# A helical minibinder against a Poecilia cystatin-A5-like protein

The starting design was an 82-residue minibinder that laid three of its helices against the target, a cystatin-A5-like protein from Poecilia.

Target sequence: MGFPGGEHYATKEIQEICDQVKTKVEEMTGRNLEEFKAFVYRELKNSVSTTYQVKVYVGGTEYFHVLIHQTASETGEVKITVEHVEQHHEKDDVIIPVD

Starting binder sequence: NNNISEEQLEAVLERVEASPHLASFFDYLLEEVSDEVFDDFIDHMVENRAYSIAMFKEDGVEITDEEFDGIIDWLREQKAKR

The predicted pose of the binder on its target:
């Protein structure tokens, strides 16, 4: 497989999503994370939801790959959930697309 | 050694500002991350030059190697000023 494409550098908006799920990620992993900074992500949208796969720096040489699901209601209310966390990734590890 | 003029750098930075995604990434780097994270992310971009240029192109800003080098130098200068 060649270079997959479809990855983007993080933005303030992606970091805001990461900040909203940080506590849940800590609960799921049993970690106390001093650093939680998005670096790169993939995005998949449909008419009712967005899925983010985010490479998140967590300190030292370690990154997490966090699978985040975001659903918007008709009223604009947003619900954000963490579906999966992969620990112990390195900076250059490729985010494997879901689907 | 950076071989683009100040006018060329200004022009490519205007193209970055016109890309909402890249403009937001630059703001994030300069406003939201520590010096250590900034340096780590910049080092990754430089070490993976072809990948980085491809990501700029996917976000609508096709740049040369010289323009990439100018952008990196500019970002490091902005970090040093904050």
């Amino acid at each position: 497989m060649g270079f997959p494409g479809g990855e983007h550098y993080a933005t303030k908006e992606i970091q805001e999503i990461c900040d909203q799920v940080k506590t849940k990620v800590e609960e799921m992993t049993g970690r106390n994370l001093e650093e939680f900074k998005a670096f790169v992500y993939r995005e998949l949208k449909n008419s009712v939801s967005t899925t983010y796969q985010v490479k998140v720096y967590v300190g030292g040489t370690e990154y997490f790959h966090v699978l985040i699901h975001q659903t918007a209601s008709e009223t604009g209310e947003v619900k954000i959930t963490v579906e999966h966390v992969e620990q112990h990734h390195e900076k250059d590890d490729v985010i494997i697309p879901v689907d | 050694n950076n071989n683009i003029s100040e006018e060329q750098l200004e022009a490519v930075l205007e193209r970055v500002e016109a890309s909402p995604h890249l403009a937001s990434f630059f703001d994030y780097l300069l406003e939201e991350v520590s010096d250590e994270v900034f340096d780590d992310f910049i080092d990754h971009m430089v070490e993976n030059r072809a990948y980085s240029i491809a990501m700029f192109k996917e976000d609508g800003v096709e740049i040369t190697d010289e323009e990439f080098d100018g952008i990196i130098d500019w970002l490091r200068e902005q970090k040093a000023k904050r």

Binder helix 2 ran along target residues H8 to Q15. Helix 3 covered the target's strand residues A38, F39, Y57 and Y63 and reached its K91, while helix 4 met the N-terminal loop around F3 and Y9.

All structures and outcomes here were computed, with each change judged by how a prediction rated the interface, and nothing was measured. Every trial made substitutions in the reference, meaning the best binder so far.

## Around target Y9

Trial 1, F25H, left predicted binding about the same. On helix 2, histidine packed against target Y9 as phenylalanine had, and added a hydrogen bond to the target's A10 backbone. Either ring apparently served, and the starting design remained the reference.

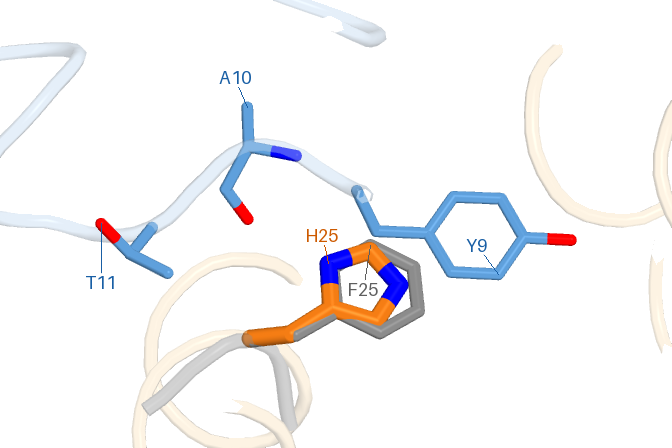
F25H beside target Y9, A10 and T11, with the old side chain gray, the new one orange and target residues blue. Dashes in these pictures mark polar contacts in a single prediction; the text counts only contacts that most of the models share.

Trial 2 combined L29I, S52A and F56M for a predicted gain, and all were carried forward. On helix 4, alanine gave up serine's hydrogen bond to target Y9 and only grazed it. Positions 29 and 56 had no steady target contact before or after. Binder D40 newly packed on target Y57, but the contacts offered no clear explanation.

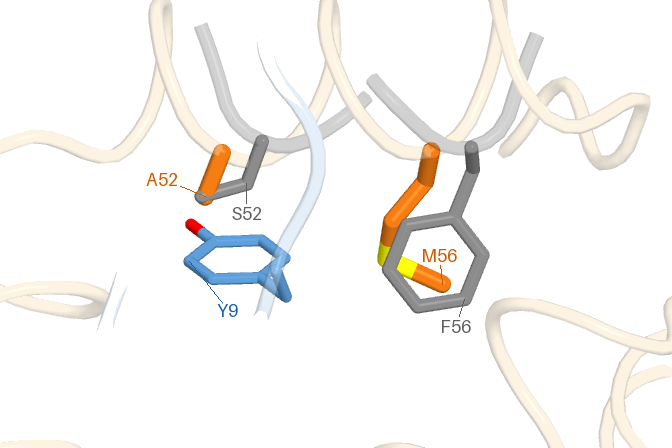
S52A and F56M, shown with target Y9.

## The strand face and target H8

Trial 3, V37A, scored above the reference and replaced it. Valine on helix 3 had touched target E35, K37 and Y57, whereas alanine touched only Y57. Binder F41 now reached target Y63 and binder H44 reached target D92, although some helix 4 contacts lapsed. The smaller side chain may have let helix 3 settle better against the strands.

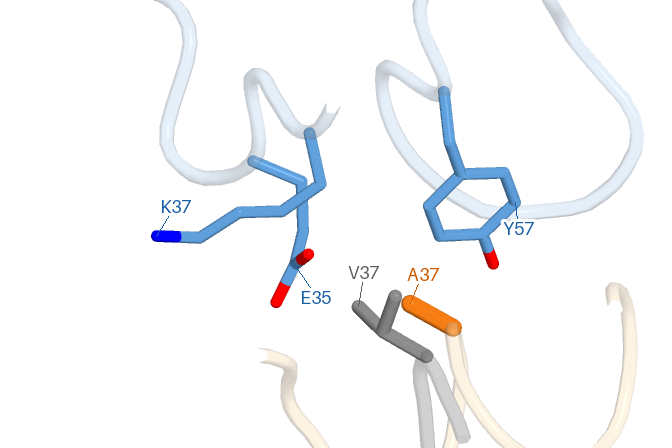
V37A with target E35, K37 and Y57.

Trial 4 brought together H21I, A52T and M56F, and predicted binding was stronger. On helix 2, isoleucine kept histidine's packing on target H8 but lost its contacts with target Y9, T11 and Y41. T52 barely reached the target, and the restored F56 made no steady contact. Elsewhere, binder D27 gained packing on target K12, and binder D40 on target F39 and K91. No single substitution could be credited, and together they formed the new reference.

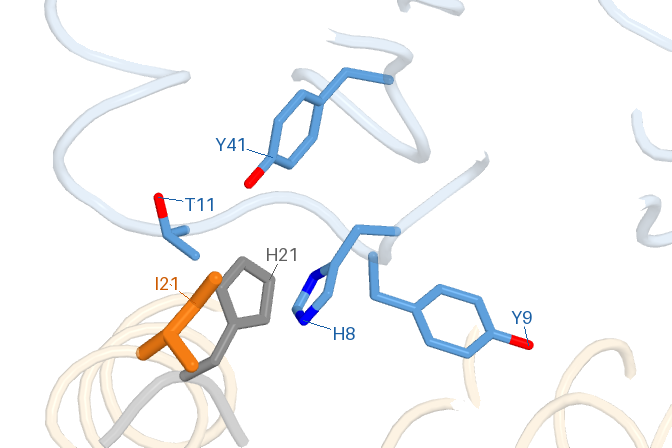
H21I with target H8, Y9, T11 and Y41.

Trial 5, D59N, gave a predicted loss. Aspartate on helix 4 had packed against target H8 and hydrogen-bonded to it, but the similarly sized amide held no steady contact. This suggested that the histidine preferred a charged acceptor.

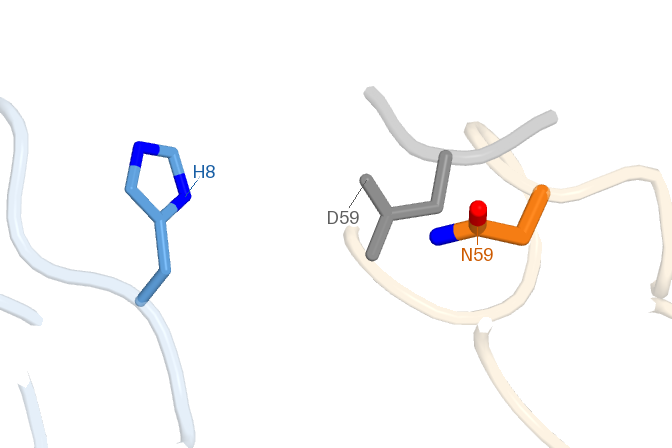
D59N beside target H8.

Trial 6, with A37S, F41E and D43N on helix 3, scored far below the reference. F41 had packed on target Y9 and F39, whereas glutamate formed a salt bridge with target K37. S37 also moved from target Y57 to K37, N43 lost a marginal contact with target K91, and the pose shifted. Putting a charge into an aromatic cluster was a plausible cause, though it was not tested alone.

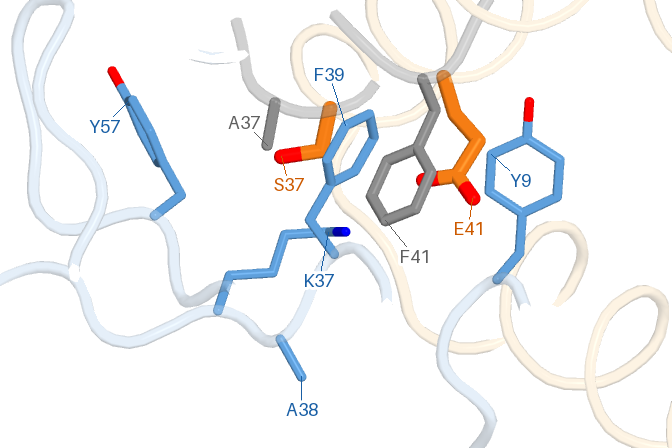
F41E and A37S with target Y9, K37, A38, F39 and Y57.

Trial 7, D59E, produced a large predicted loss. Glutamate kept the charge but lost the hydrogen bond and scarcely met target H8, while binder S24 and D27 lost contacts around target K12. Taken with D59N, this implied that both charge and length mattered here.

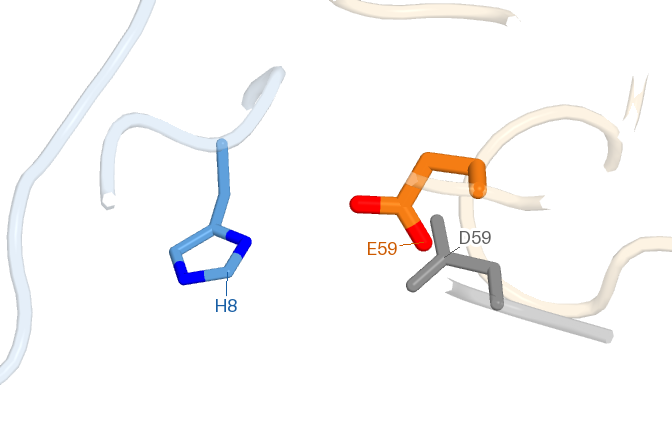
D59E beside target H8.

## Helix 2 and the neighboring helices

Trial 8, F25W, was disfavored by the calculation. Tryptophan extended the packing from target Y9 to A10 and F39, yet binder S24, D27 and D40 each lost a contact. The larger ring may have nudged its neighbors out of place.

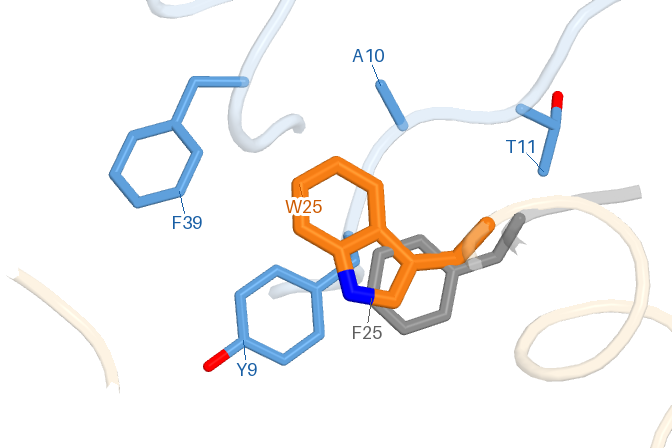
F25W with target Y9, A10, T11 and F39.

In trial 9, F25A, E36Q and D43E made predicted binding much weaker. A25 still touched target Y9, with far less surface to offer. On helix 3, Q36 kept glutamate's packing on target Y57 but lost its hydrogen bond, and E43 packed on target K91. Losing the ring or that bond could each have contributed.

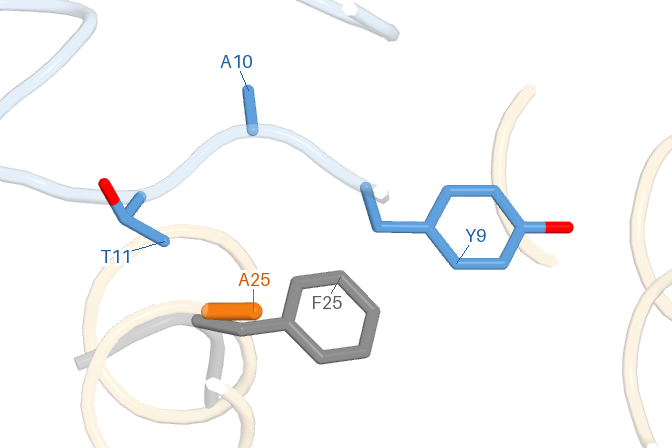
F25A with target Y9, A10 and T11.

Trial 10 joined E32A, F41Q and M55F in a design expected to be a much weaker binder. A32, in the loop after helix 2, kept its backbone hydrogen bond to target K37 but no longer packed on target K12. Q41 retained target Y9 and lost F39. On helix 4, methionine had spanned target F3, H8 and Y9, while the stiffer phenylalanine met only Y9. Thinner packing at all these sites probably added up.

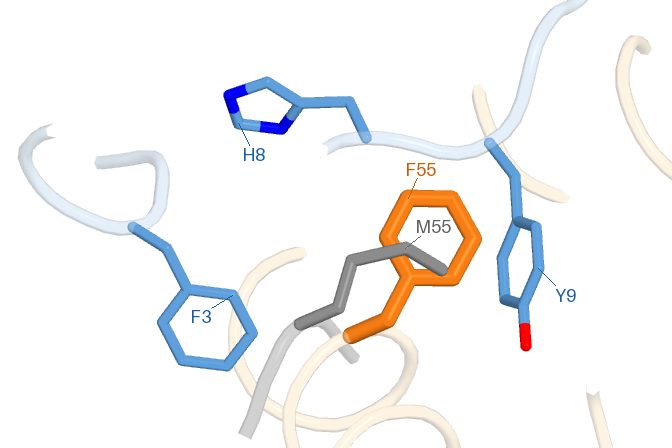
M55F with target F3, H8 and Y9.

## Helices 3 and 4 and the binder's loops

Trial 11, comprising D40R, H44D and Y51E, scored below the reference. Arginine left aspartate's partners, target F39, Y63 and K91, for Y57 and T61. D44 picked up a hydrogen bond to target Y63 but lost histidine's contacts with target F3 and Y9. E51 traded packing on target F3 for a place near the like-charged target E7. The pose shifted, perhaps because the new charges suited these surroundings poorly.

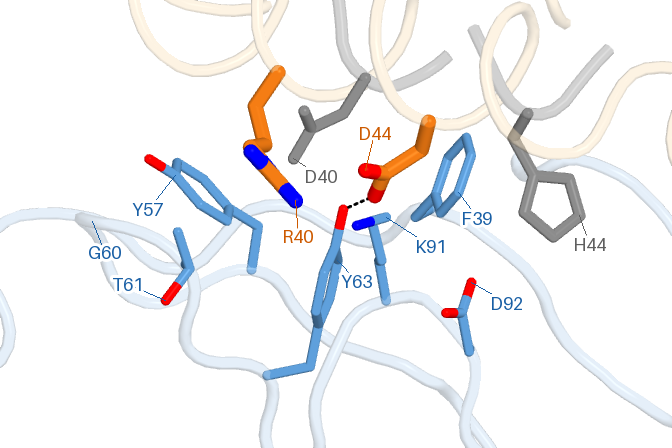
H44D and D40R with target F39, Y57, G60, T61, Y63, K91 and D92.

For trial 12, F25M, E32S and N48E, the result was a predicted loss. M25 touched target H8 as well as Y9, but neither loop substitution held a steady contact. Position 32 let go of target K12 and K37, and position 48 lost its packing and backbone hydrogen bond with target F3. The loops may therefore have helped anchor the binder.

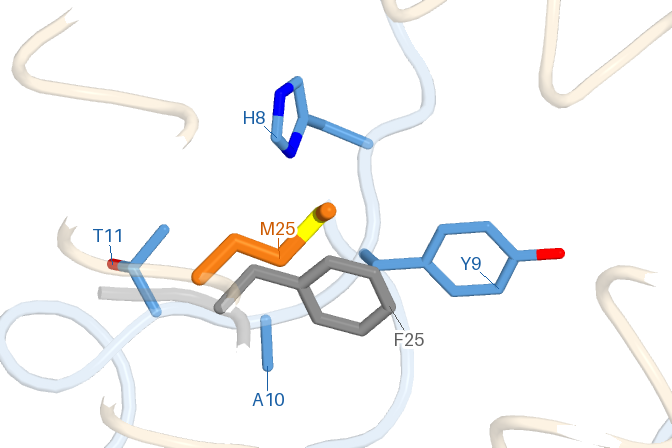
F25M with target H8, Y9, A10 and T11.

With D27Y, E32P and E36Y, trial 13 fell far below the reference in the calculation. Positions 27 and 32 both lost target K12, a lysine that their acidic side chains had presumably suited. P32 also lost the backbone bond to target K37. Y36 spread over target Y57, G60 and T61 but gave up the hydrogen bond to Y57.

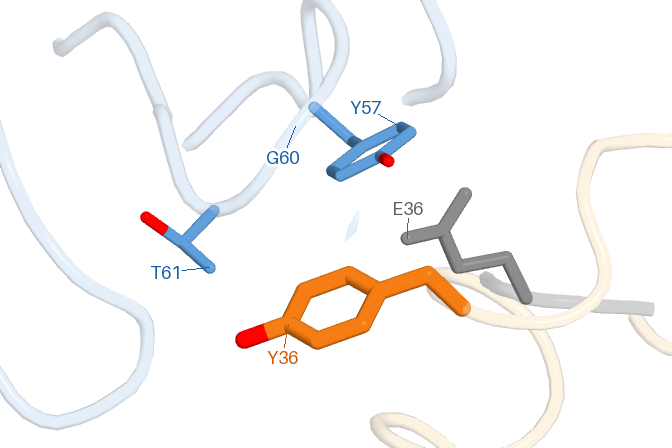
E36Y with target Y57, G60 and T61.

Trial 14 introduced F25M, M45V and Y51V, and predicted binding weakened. M25 and V45 preserved their predecessors' contacts with target Y9. The short V51 no longer reached target F3, and binder N48 stopped packing there too. Uncovering F3 was one possible cost, and losing the ring at 25 another.

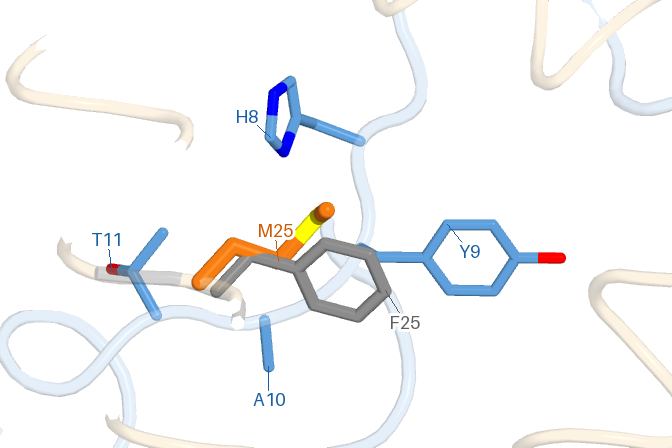
F25M among target H8, Y9, A10 and T11.

## Near target K12 and Q15

Trial 15, with E32K, N48Q and Y51W, brought a large predicted loss. The reference had used E32 against target K12 and K37, and N48 and Y51 against target F3. The variant could not be placed reliably, so its contacts were unknown and repulsion between lysines remained a conjecture.

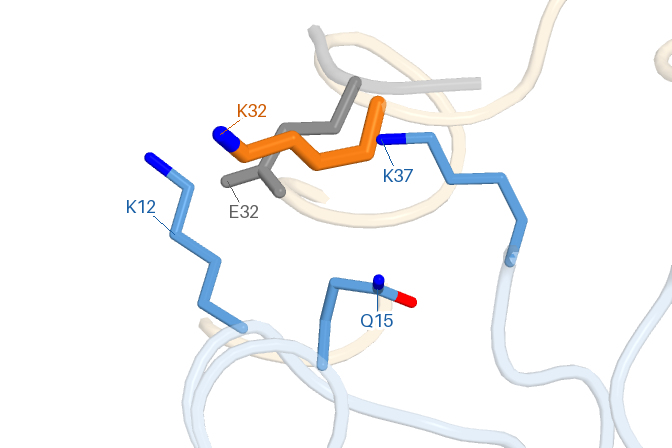
E32K with target K12, Q15 and K37, the variant overlaid on the earlier design's pose.

Trial 16, Y28F, scored about level with the reference and was not kept. Removing the hydroxyl from this helix 2 residue removed hydrogen bonds to target Q15 and the A38 backbone, but the ring still packed along target A10, T11, K12 and Q15. Packing seemed to matter more than those bonds.

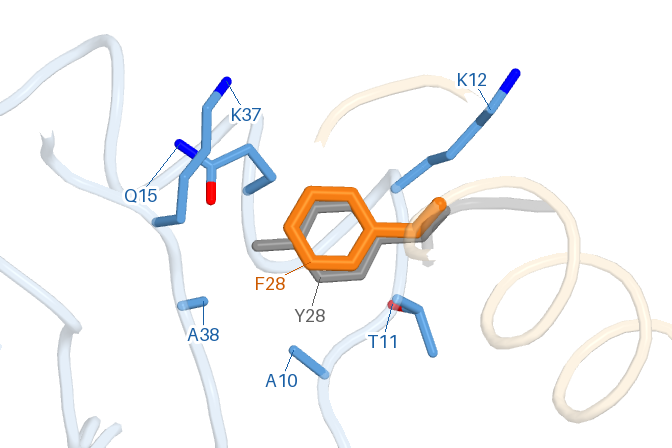
Y28F with target A10, T11, K12, Q15, K37 and A38.

Trial 17, combining Y28T, E32V and D59G, was strongly disfavored by the calculation. Threonine kept only target T11 from tyrosine's broad footprint, V32 exchanged target K12 and K37 for Q15, and G59 lost target H8. The outcome fitted a need for a ring at 28, but the accompanying substitutions prevented a firm conclusion.

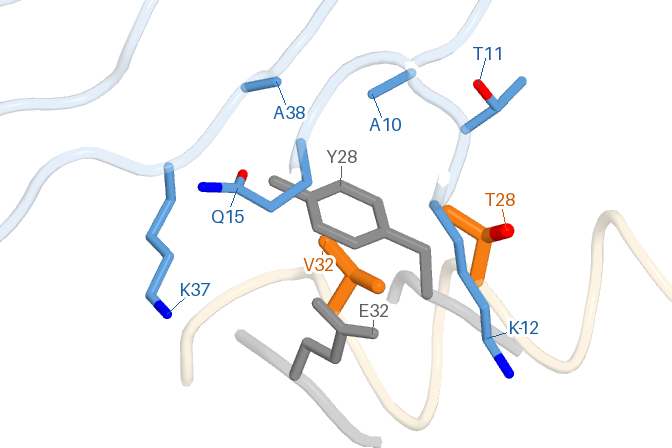
Y28T and E32V with target A10, T11, K12, Q15, K37 and A38.

## The whole interface

The best design came from trial 4 and differed from the start by H21I, L29I, V37A and S52T. Its predicted binding was much stronger, and its interface was modelled with confidence.

Final binder sequence: NNNISEEQLEAVLERVEASPILASFFDYILEEVSDEAFDDFIDHMVENRAYTIAMFKEDGVEITDEEFDGIIDWLREQKAKR

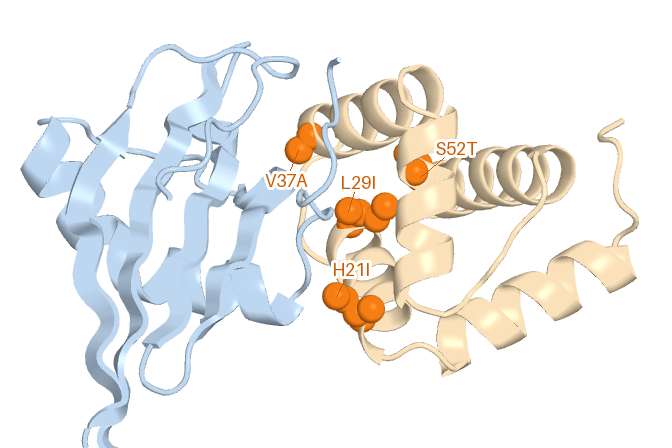
The final complex, with the target pale blue, the binder pale orange and side chains that differ from the start as orange spheres.

The predictions favored a binder that surrounded target Y9, F39 and F3 with well-fitted, largely nonpolar side chains. The clearest preferences came from single substitutions: a ring smaller than tryptophan at binder position 25, alanine over valine at 37 beside target Y57, and aspartate at 59 for target H8. At 28, either tyrosine or phenylalanine served.

Combined substitutions gave more tentative support for keeping binder F41, H44, N48, Y51 and M55 around the target's aromatic residues. They likewise supported acidic side chains at 27 and 32 near target K12, at 36 near target Y57, and at 40 near target Y63 and K91. The predictions argued against extra bulk at 25, a neutral or longer side chain at 59, and combinations that put new charges into the aromatic patch or stripped contacts from the binder's loops.